# Designing a minibinder against Hcp

The target is Hcp, a type VI protein secretion system component from Gammaproteobacteria.

Target sequence: MILVKFDKEIKGTSTVKGHEGWIEFNSYSLSIARHIQVQGADRDVGQAYMSELVLDKGADKTSPEFFIQSLVGKAFDKATIVVMHAAGAGKSSQKLLTIELVKPIVSSFSTCCAANCRPEEHISLNFVKINYKYNHFDGDIEKGSVEKSYDLIAKE

Starting binder: DEFRRRLRAALAAYPEYARDREGVDELVRRFAEALAGLPEEARLYLVNRFGFLALTQRDPRRYEREAQASAELVARAYGVDPRRVRLRFPPQ

Folding the sequences together gives this model.
Amino acid sequence: MILVKFDKEIKGTSTVKGHEGWIEFNSYSLSIARHIQVQGADRDVGQAYMSELVLDKGADKTSPEFFIQSLVGKAFDKATIVVMHAAGAGKSSQKLLTIELVKPIVSSFSTCCAANCRPEEHISLNFVKINYKYNHFDGDIEKGSVEKSYDLIAKE
Amino acid sequence: DEFRRRLRAALAAYPEYARDREGVDELVRRFAEALAGLPEEARLYLVNRFGFLALTQRDPRRYEREAQASAELVARAYGVDPRRVRLRFPPQ
């Protein structure tokens, strides 16, 4: 389960305790690329560059807002993406991963629908800084977390 | 200037441009002129976009369209007229 919240809000439909009104997405993707040239035993390591973060969901009550944000929207202050790991029967879902984007802008909104299917939507976010936090669990007990951040402007 | 240095690195990452060092210098000048009206934060963000596109976008026409679209999006988000951020690419 993937839940997303934007500061200066787009209200979703989540009823998950602690994440009420968050927006449910089906998937996210993010990639980082840099060129590494291998010549014999040597490696030349190029600069690293990061993709926009891409989100996918079925159409819901937030769809018109993402439509208009992609046309005329300004940066939000923050977007928070939470990946919930499904717990076993009778257990609460666990927050496995938290991604925070600073100053995200909706850079694209695409939608398609086959006949007799729910419309699907792809939403891209650009951003100036990302924070990436992973929570480690043993059963249903959180054992710790690791967090790293990267500022695309400062490149640190 | 740090922006120009990073911009050069991002543009030189595209194989088509890397073959012509003088062409890259001219492209840096053109892009810097086109982006001069943007705040430094916006310009540095675009350097990341150009670099990512350079490493992942094989088709020069798609690279150019996406680079231009990104510049316009960022200009609009920062309250700058997107018509003033026209990137000038080399002939195909």

Every structure and every shift in binding described here is a computational prediction, with no measurement to confirm it.

## Design 1: Ala10→Val + Thr56→Met

Ala10, in the binder's first helix, rests against the target's Tyr49, while Thr56 in helix 4 grazes the target's Ala33. The pair is computed to be unfavorable, so the starting binder remains the parent. No reliable binding arrangement emerges. Both replacements are larger, and either could crowd the interface.

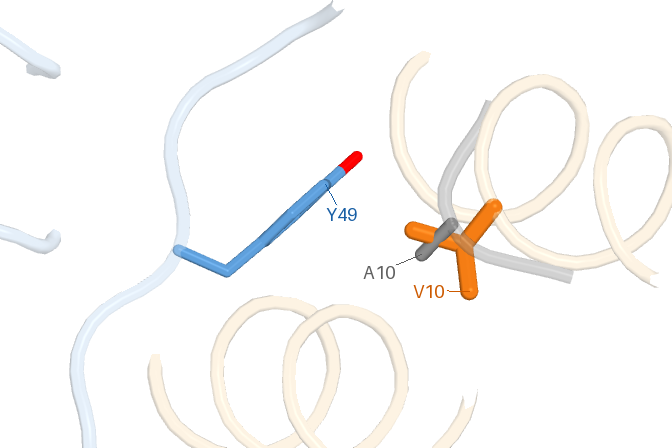
Ala10→Val beside target Tyr49, with the old side chain gray, the new one orange and target residues blue. Here and below, any dashes link polar atoms that lie close in one sampled model; the discussion ignores those that don't recur across predictions.

## Design 2: Ala10→Asp + Tyr45→Gln

Ala10 again starts against target Tyr49, and Tyr45 in helix 4 lies on target Asn126 and Phe127. This design scores below the parent and is dropped. Its placement is uncertain, but burying a charge beside a ring or giving up a broad aromatic contact could each be costly.

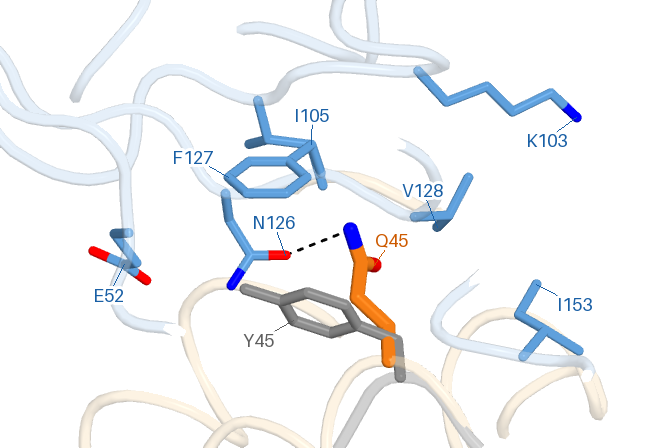
Tyr45→Gln with nearby target residues, including Asn126 and Phe127.

## Design 3: Glu41→Tyr + Ala77→Ile

Glu41 in helix 4 forms a salt bridge with target Lys103 and touches Val128. Ala77 in helix 5 meets target Ile105. Together the mutations are predicted to be harmful, and neither is kept. The complex is too uncertain to inspect, though tyrosine cannot form the salt bridge and isoleucine may need more room than exists.

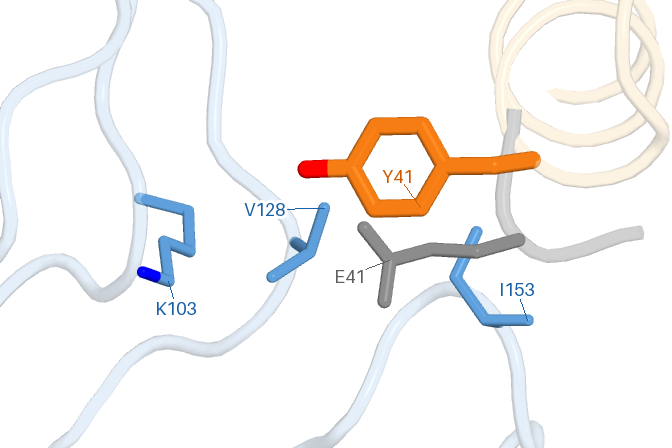
Glu41→Tyr near target Lys103, Val128 and Ile153.

## Design 4: Glu41→Tyr + Asn48→Met

This time the partner of target Lys103 changes along with Asn48, which hydrogen-bonds to the target's Met50 backbone and contacts Leu152. The result is computed to be unfavorable, and the parent stays. There is no dependable model of the interface. Each mutation removes a specific polar interaction, so either could be responsible.

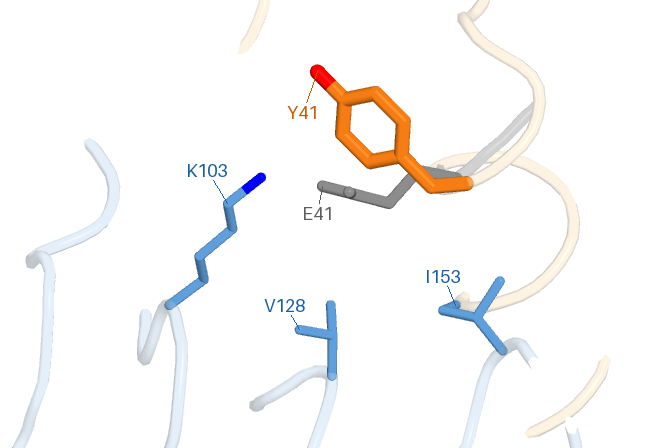
Glu41→Tyr overlaid on the parent's bound position, near target Lys103, Val128 and Ile153.

## Design 5: Phe52→Tyr + Arg76→Ile

Phe52 in helix 4 covers a target patch made of Ser31, Ala33, Tyr49, Met50 and Ser51. Arg76 in helix 5 only brushes target Leu71. The pair is predicted to be harmless, scoring about level with the parent, and is not adopted.

Tyr52 occupies the same patch and hydrogen-bonds to Ser31. Ile76 skims target Val72 and Gly73, while binder Glu41 loses touch with Val128. The gains and losses may cancel.

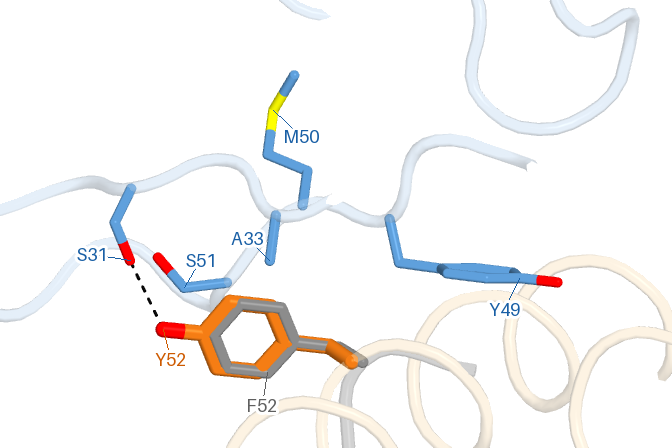
Phe52→Tyr among target Ser31, Ala33, Tyr49, Met50 and Ser51.

## Design 6: Arg6→Gln + Leu55→Lys

Arg6 in helix 1 hydrogen-bonds to the target's Ile153 backbone and lies along Lys155. Leu55 in helix 4 nestles against target Ala33, Arg34 and Tyr49. The design scores below the parent and is discarded, with no trustworthy placement. Glutamine may be too short to replace the arginine, and lysine brings positive charge to a greasy contact beside Arg34.

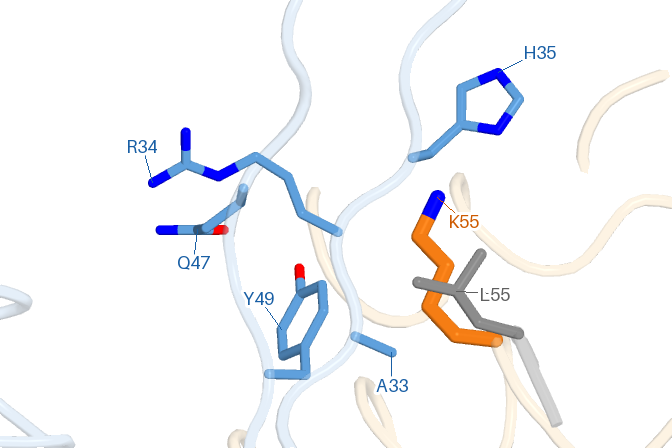
Leu55→Lys near target Ala33, Arg34 and Tyr49.

## Design 7: Arg6→Val + Leu55→Thr

The same two residues change, with Arg6 starting at target Ile153 and Leu55 at the Ala33 patch. This combination is predicted to be harmful and is not carried forward. Its contacts cannot be read reliably. Valine has no side-chain hydrogen-bond donor, and threonine, like lysine, is less hydrophobic than leucine, which may matter here.

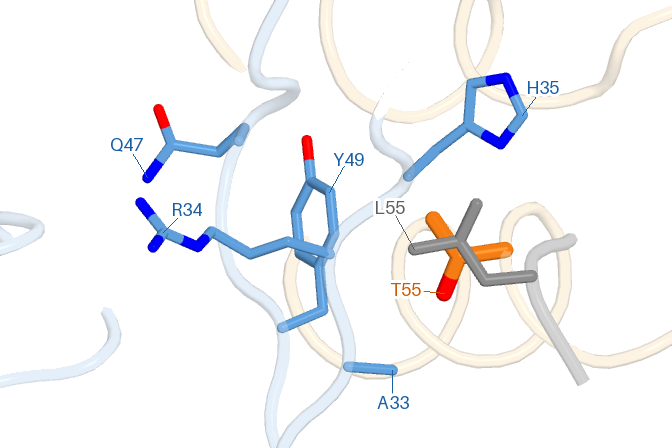
Leu55→Thr near target Ala33, Arg34 and Tyr49.

## Design 8: Leu44→Tyr + Phe52→Tyr

Leu44 in helix 4 leans on target Ile153, and Phe52 covers the patch around target Met50. The pair is computed to be favorable, and this design becomes the parent.

Tyr44 stays against Ile153, and Tyr52 adds its hydrogen bond to Ser31. Binder Tyr45 gains a hydrogen bond to target Glu52 but leaves Phe127, and binder Glu41 leaves Val128. Since Tyr52 also appears in the neutral Design 5, the broader ring at position 44 may contribute, but neither mutation is tested alone.

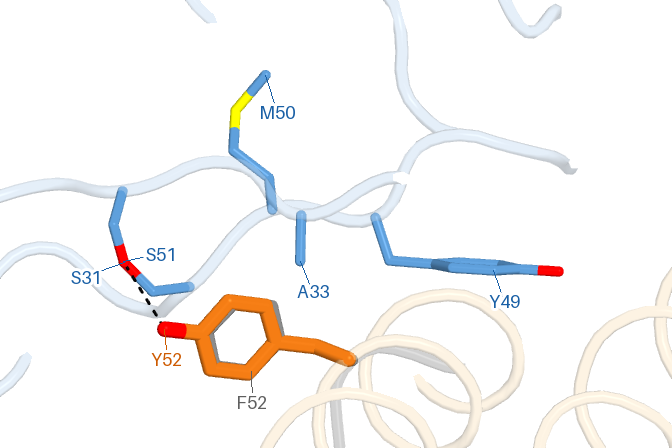
Phe52→Tyr with target Ser31, Ala33, Tyr49, Met50 and Ser51.

## Design 9: Arg49→Lys + Gly51→Val

In binder helix 4, Arg49 lies against target Glu52, and Gly51 just reaches target Tyr49. The design scores far below the parent and is dropped. No convincing complex forms in the prediction. Valine may not fit where glycine lets the helix approach closely, although the lysine could also play a part.

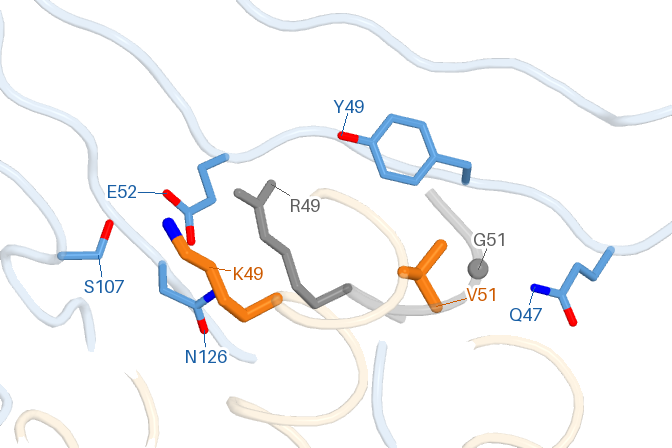
Arg49→Lys + Gly51→Val near target Tyr49 and Glu52.

## Design 10: Val47→Ile + Tyr78→Ile

Val47 in helix 4 makes only glancing contact with target Tyr49, as does Tyr78 in helix 5 with target Ile105 and Val128. The mutations are predicted to be very harmful, and the parent stands. The binder's position becomes uncertain. Such light contacts do not explain the loss, which might instead come from packing within the binder.

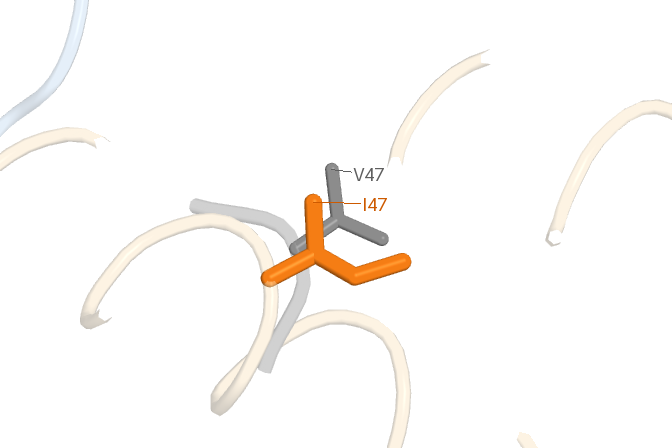
Val47→Ile, with no target residue close enough to draw.

## Design 11: Gly51→Glu + Arg76→Glu

Gly51 sits at the edge of target Tyr49, and in this parent Arg76 hydrogen-bonds to the target's Leu71 backbone. The pair is computed to be strongly unfavorable and is set aside, with no clear binding arrangement. Glutamate cannot donate Arg76's hydrogen bond. Like valine, it may also be too bulky for position 51.

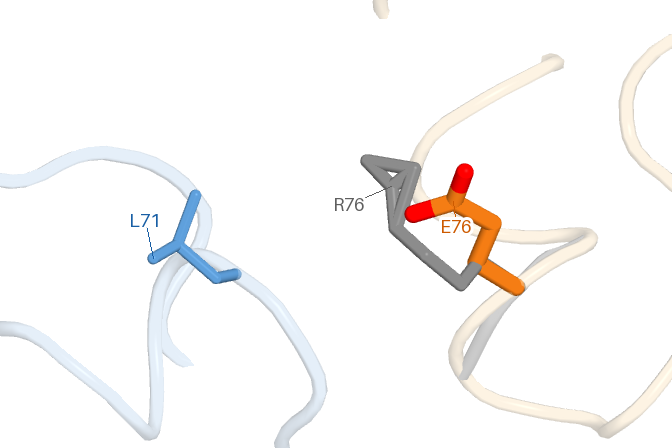
Arg76→Glu overlaid on the parent's bound position, beside target Leu71.

## Design 12: Glu41→Arg + Arg49→Lys

Glu41 pairs with target Lys103 and now touches Ile153, while Arg49 rests on target Glu52. This design scores below the parent, so neither mutation is retained.

Lys49 makes a salt bridge with Glu52. Arg41 contacts Ile153 and Lys103, but puts two positive charges close together. That repulsion, replacing an attraction, probably outweighs the new bridge. Because Lys49 appears here in an intact interface, Val51 looks the likelier culprit in Design 9.

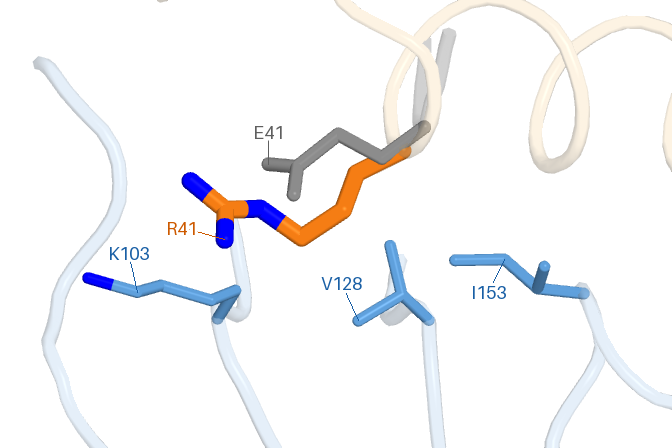
Glu41→Arg near target Lys103, Val128 and Ile153.

## Design 13: Glu41→Asn + Tyr52→Lys

Glu41 holds the salt bridge to target Lys103, and Tyr52 spans the patch around target Met50 while bonding to Ser31. Replacing both is predicted to be very harmful, and the parent is unchanged. The binder has no well-defined position. Asparagine lacks the negative charge and lysine lacks the flat ring, so two anchors are probably lost at once.

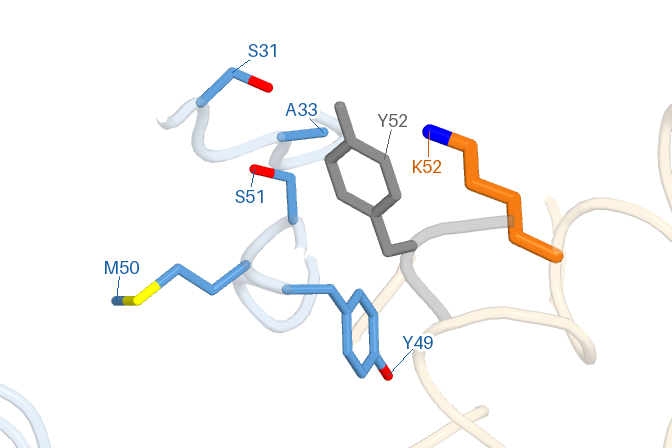
Tyr52→Lys overlaid on the parent's bound position, among target Ser31, Ala33, Tyr49, Met50 and Ser51.

## Design 14: Tyr17→Leu + Tyr45→Arg

Tyr17 in helix 2 has no consistent contact with the target. Tyr45 hydrogen-bonds to target Glu52 and touches Asn126. The design scores far above the parent and takes its place.

Arg45 hydrogen-bonds to the target backbone at Lys103 and Asn126, and to the Asn126 side chain. It also lies against Ile105 and Val128, and binder Glu41 regains its Val128 contact. Arginine's long stem and multiple donors seem well matched to this site. Leu17 still has no steady target contact, making Arg45 the likelier contributor, though an effect through the binder's fold remains possible.

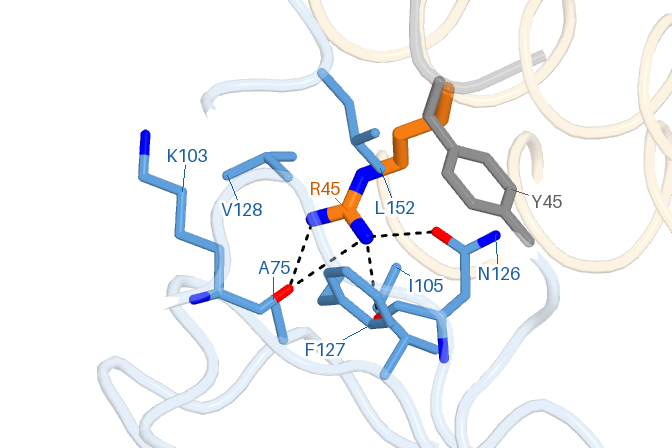
Tyr45→Arg among target Lys103, Ile105, Asn126 and Val128.

## Design 15: Ala9→Tyr + Arg45→Lys

Ala9 in helix 1 lightly touches target Gln47 and Tyr49, while Arg45 bonds to target Lys103 and Asn126. The pair is computed to be strongly unfavorable and is not kept. No reliable interface remains to examine. Lysine preserves the charge but probably cannot reproduce arginine's spread of hydrogen bonds, and Tyr9 could add a clash.

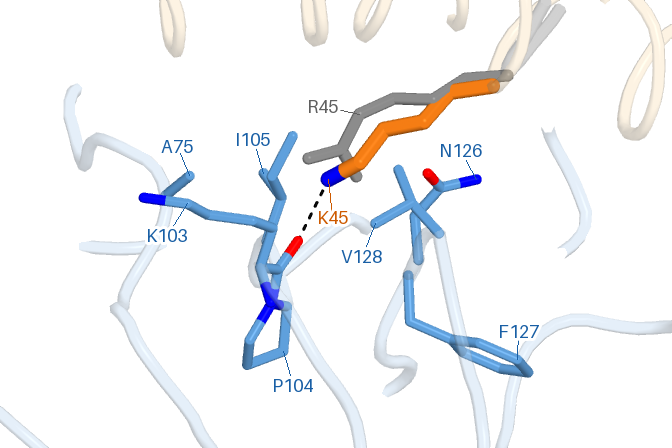
Arg45→Lys near target Lys103, Ile105, Asn126 and Val128.

## What this target wants from a binder

The best overall is Design 14, which carries Tyr17→Leu + Leu44→Tyr + Tyr45→Arg + Phe52→Tyr. It scores far above the starting binder, and its interface is predicted with confidence.

Final binder: DEFRRRLRAALAAYPELARDREGVDELVRRFAEALAGLPEEARYRLVNRFGYLALTQRDPRRYEREAQASAELVARAYGVDPRRVRLRFPPQ

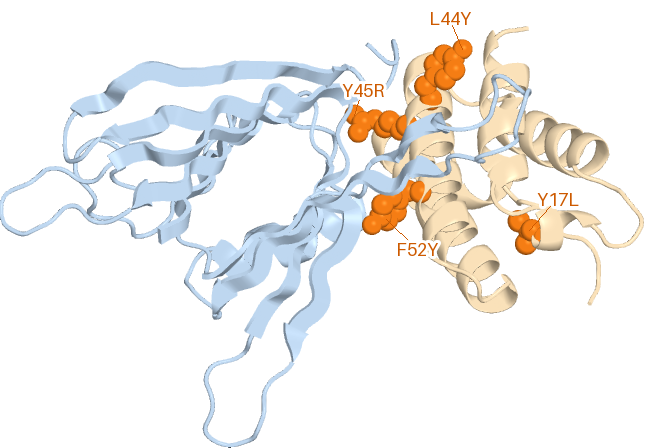
The final complex, with the target pale blue, the binder pale orange and side chains that differ from the start as orange spheres.

Binder helix 4 carries most of the interface. The predictions favor a negative charge at position 41 facing target Lys103, and arginine at 45 reaching the backbone of Lys103 and Asn126. They also favor tyrosine at 44 against target Ile153, an aromatic ring at 52 beside target Ser31 and Met50, and leucine at 55 against target Ala33. Binder Arg6, Asn48 and Arg76 supply further hydrogen bonds to the target backbone and appear worth keeping.

Small residues seem preferable at binder positions 9, 10 and 51, near target Tyr49, and at 77, against target Ile105. The predictions discourage bulk at those sites, positive charge at 41, and lysine in place of Arg45, Tyr52 or Leu55. Because the mutations all come in pairs, each single-position preference remains an inference.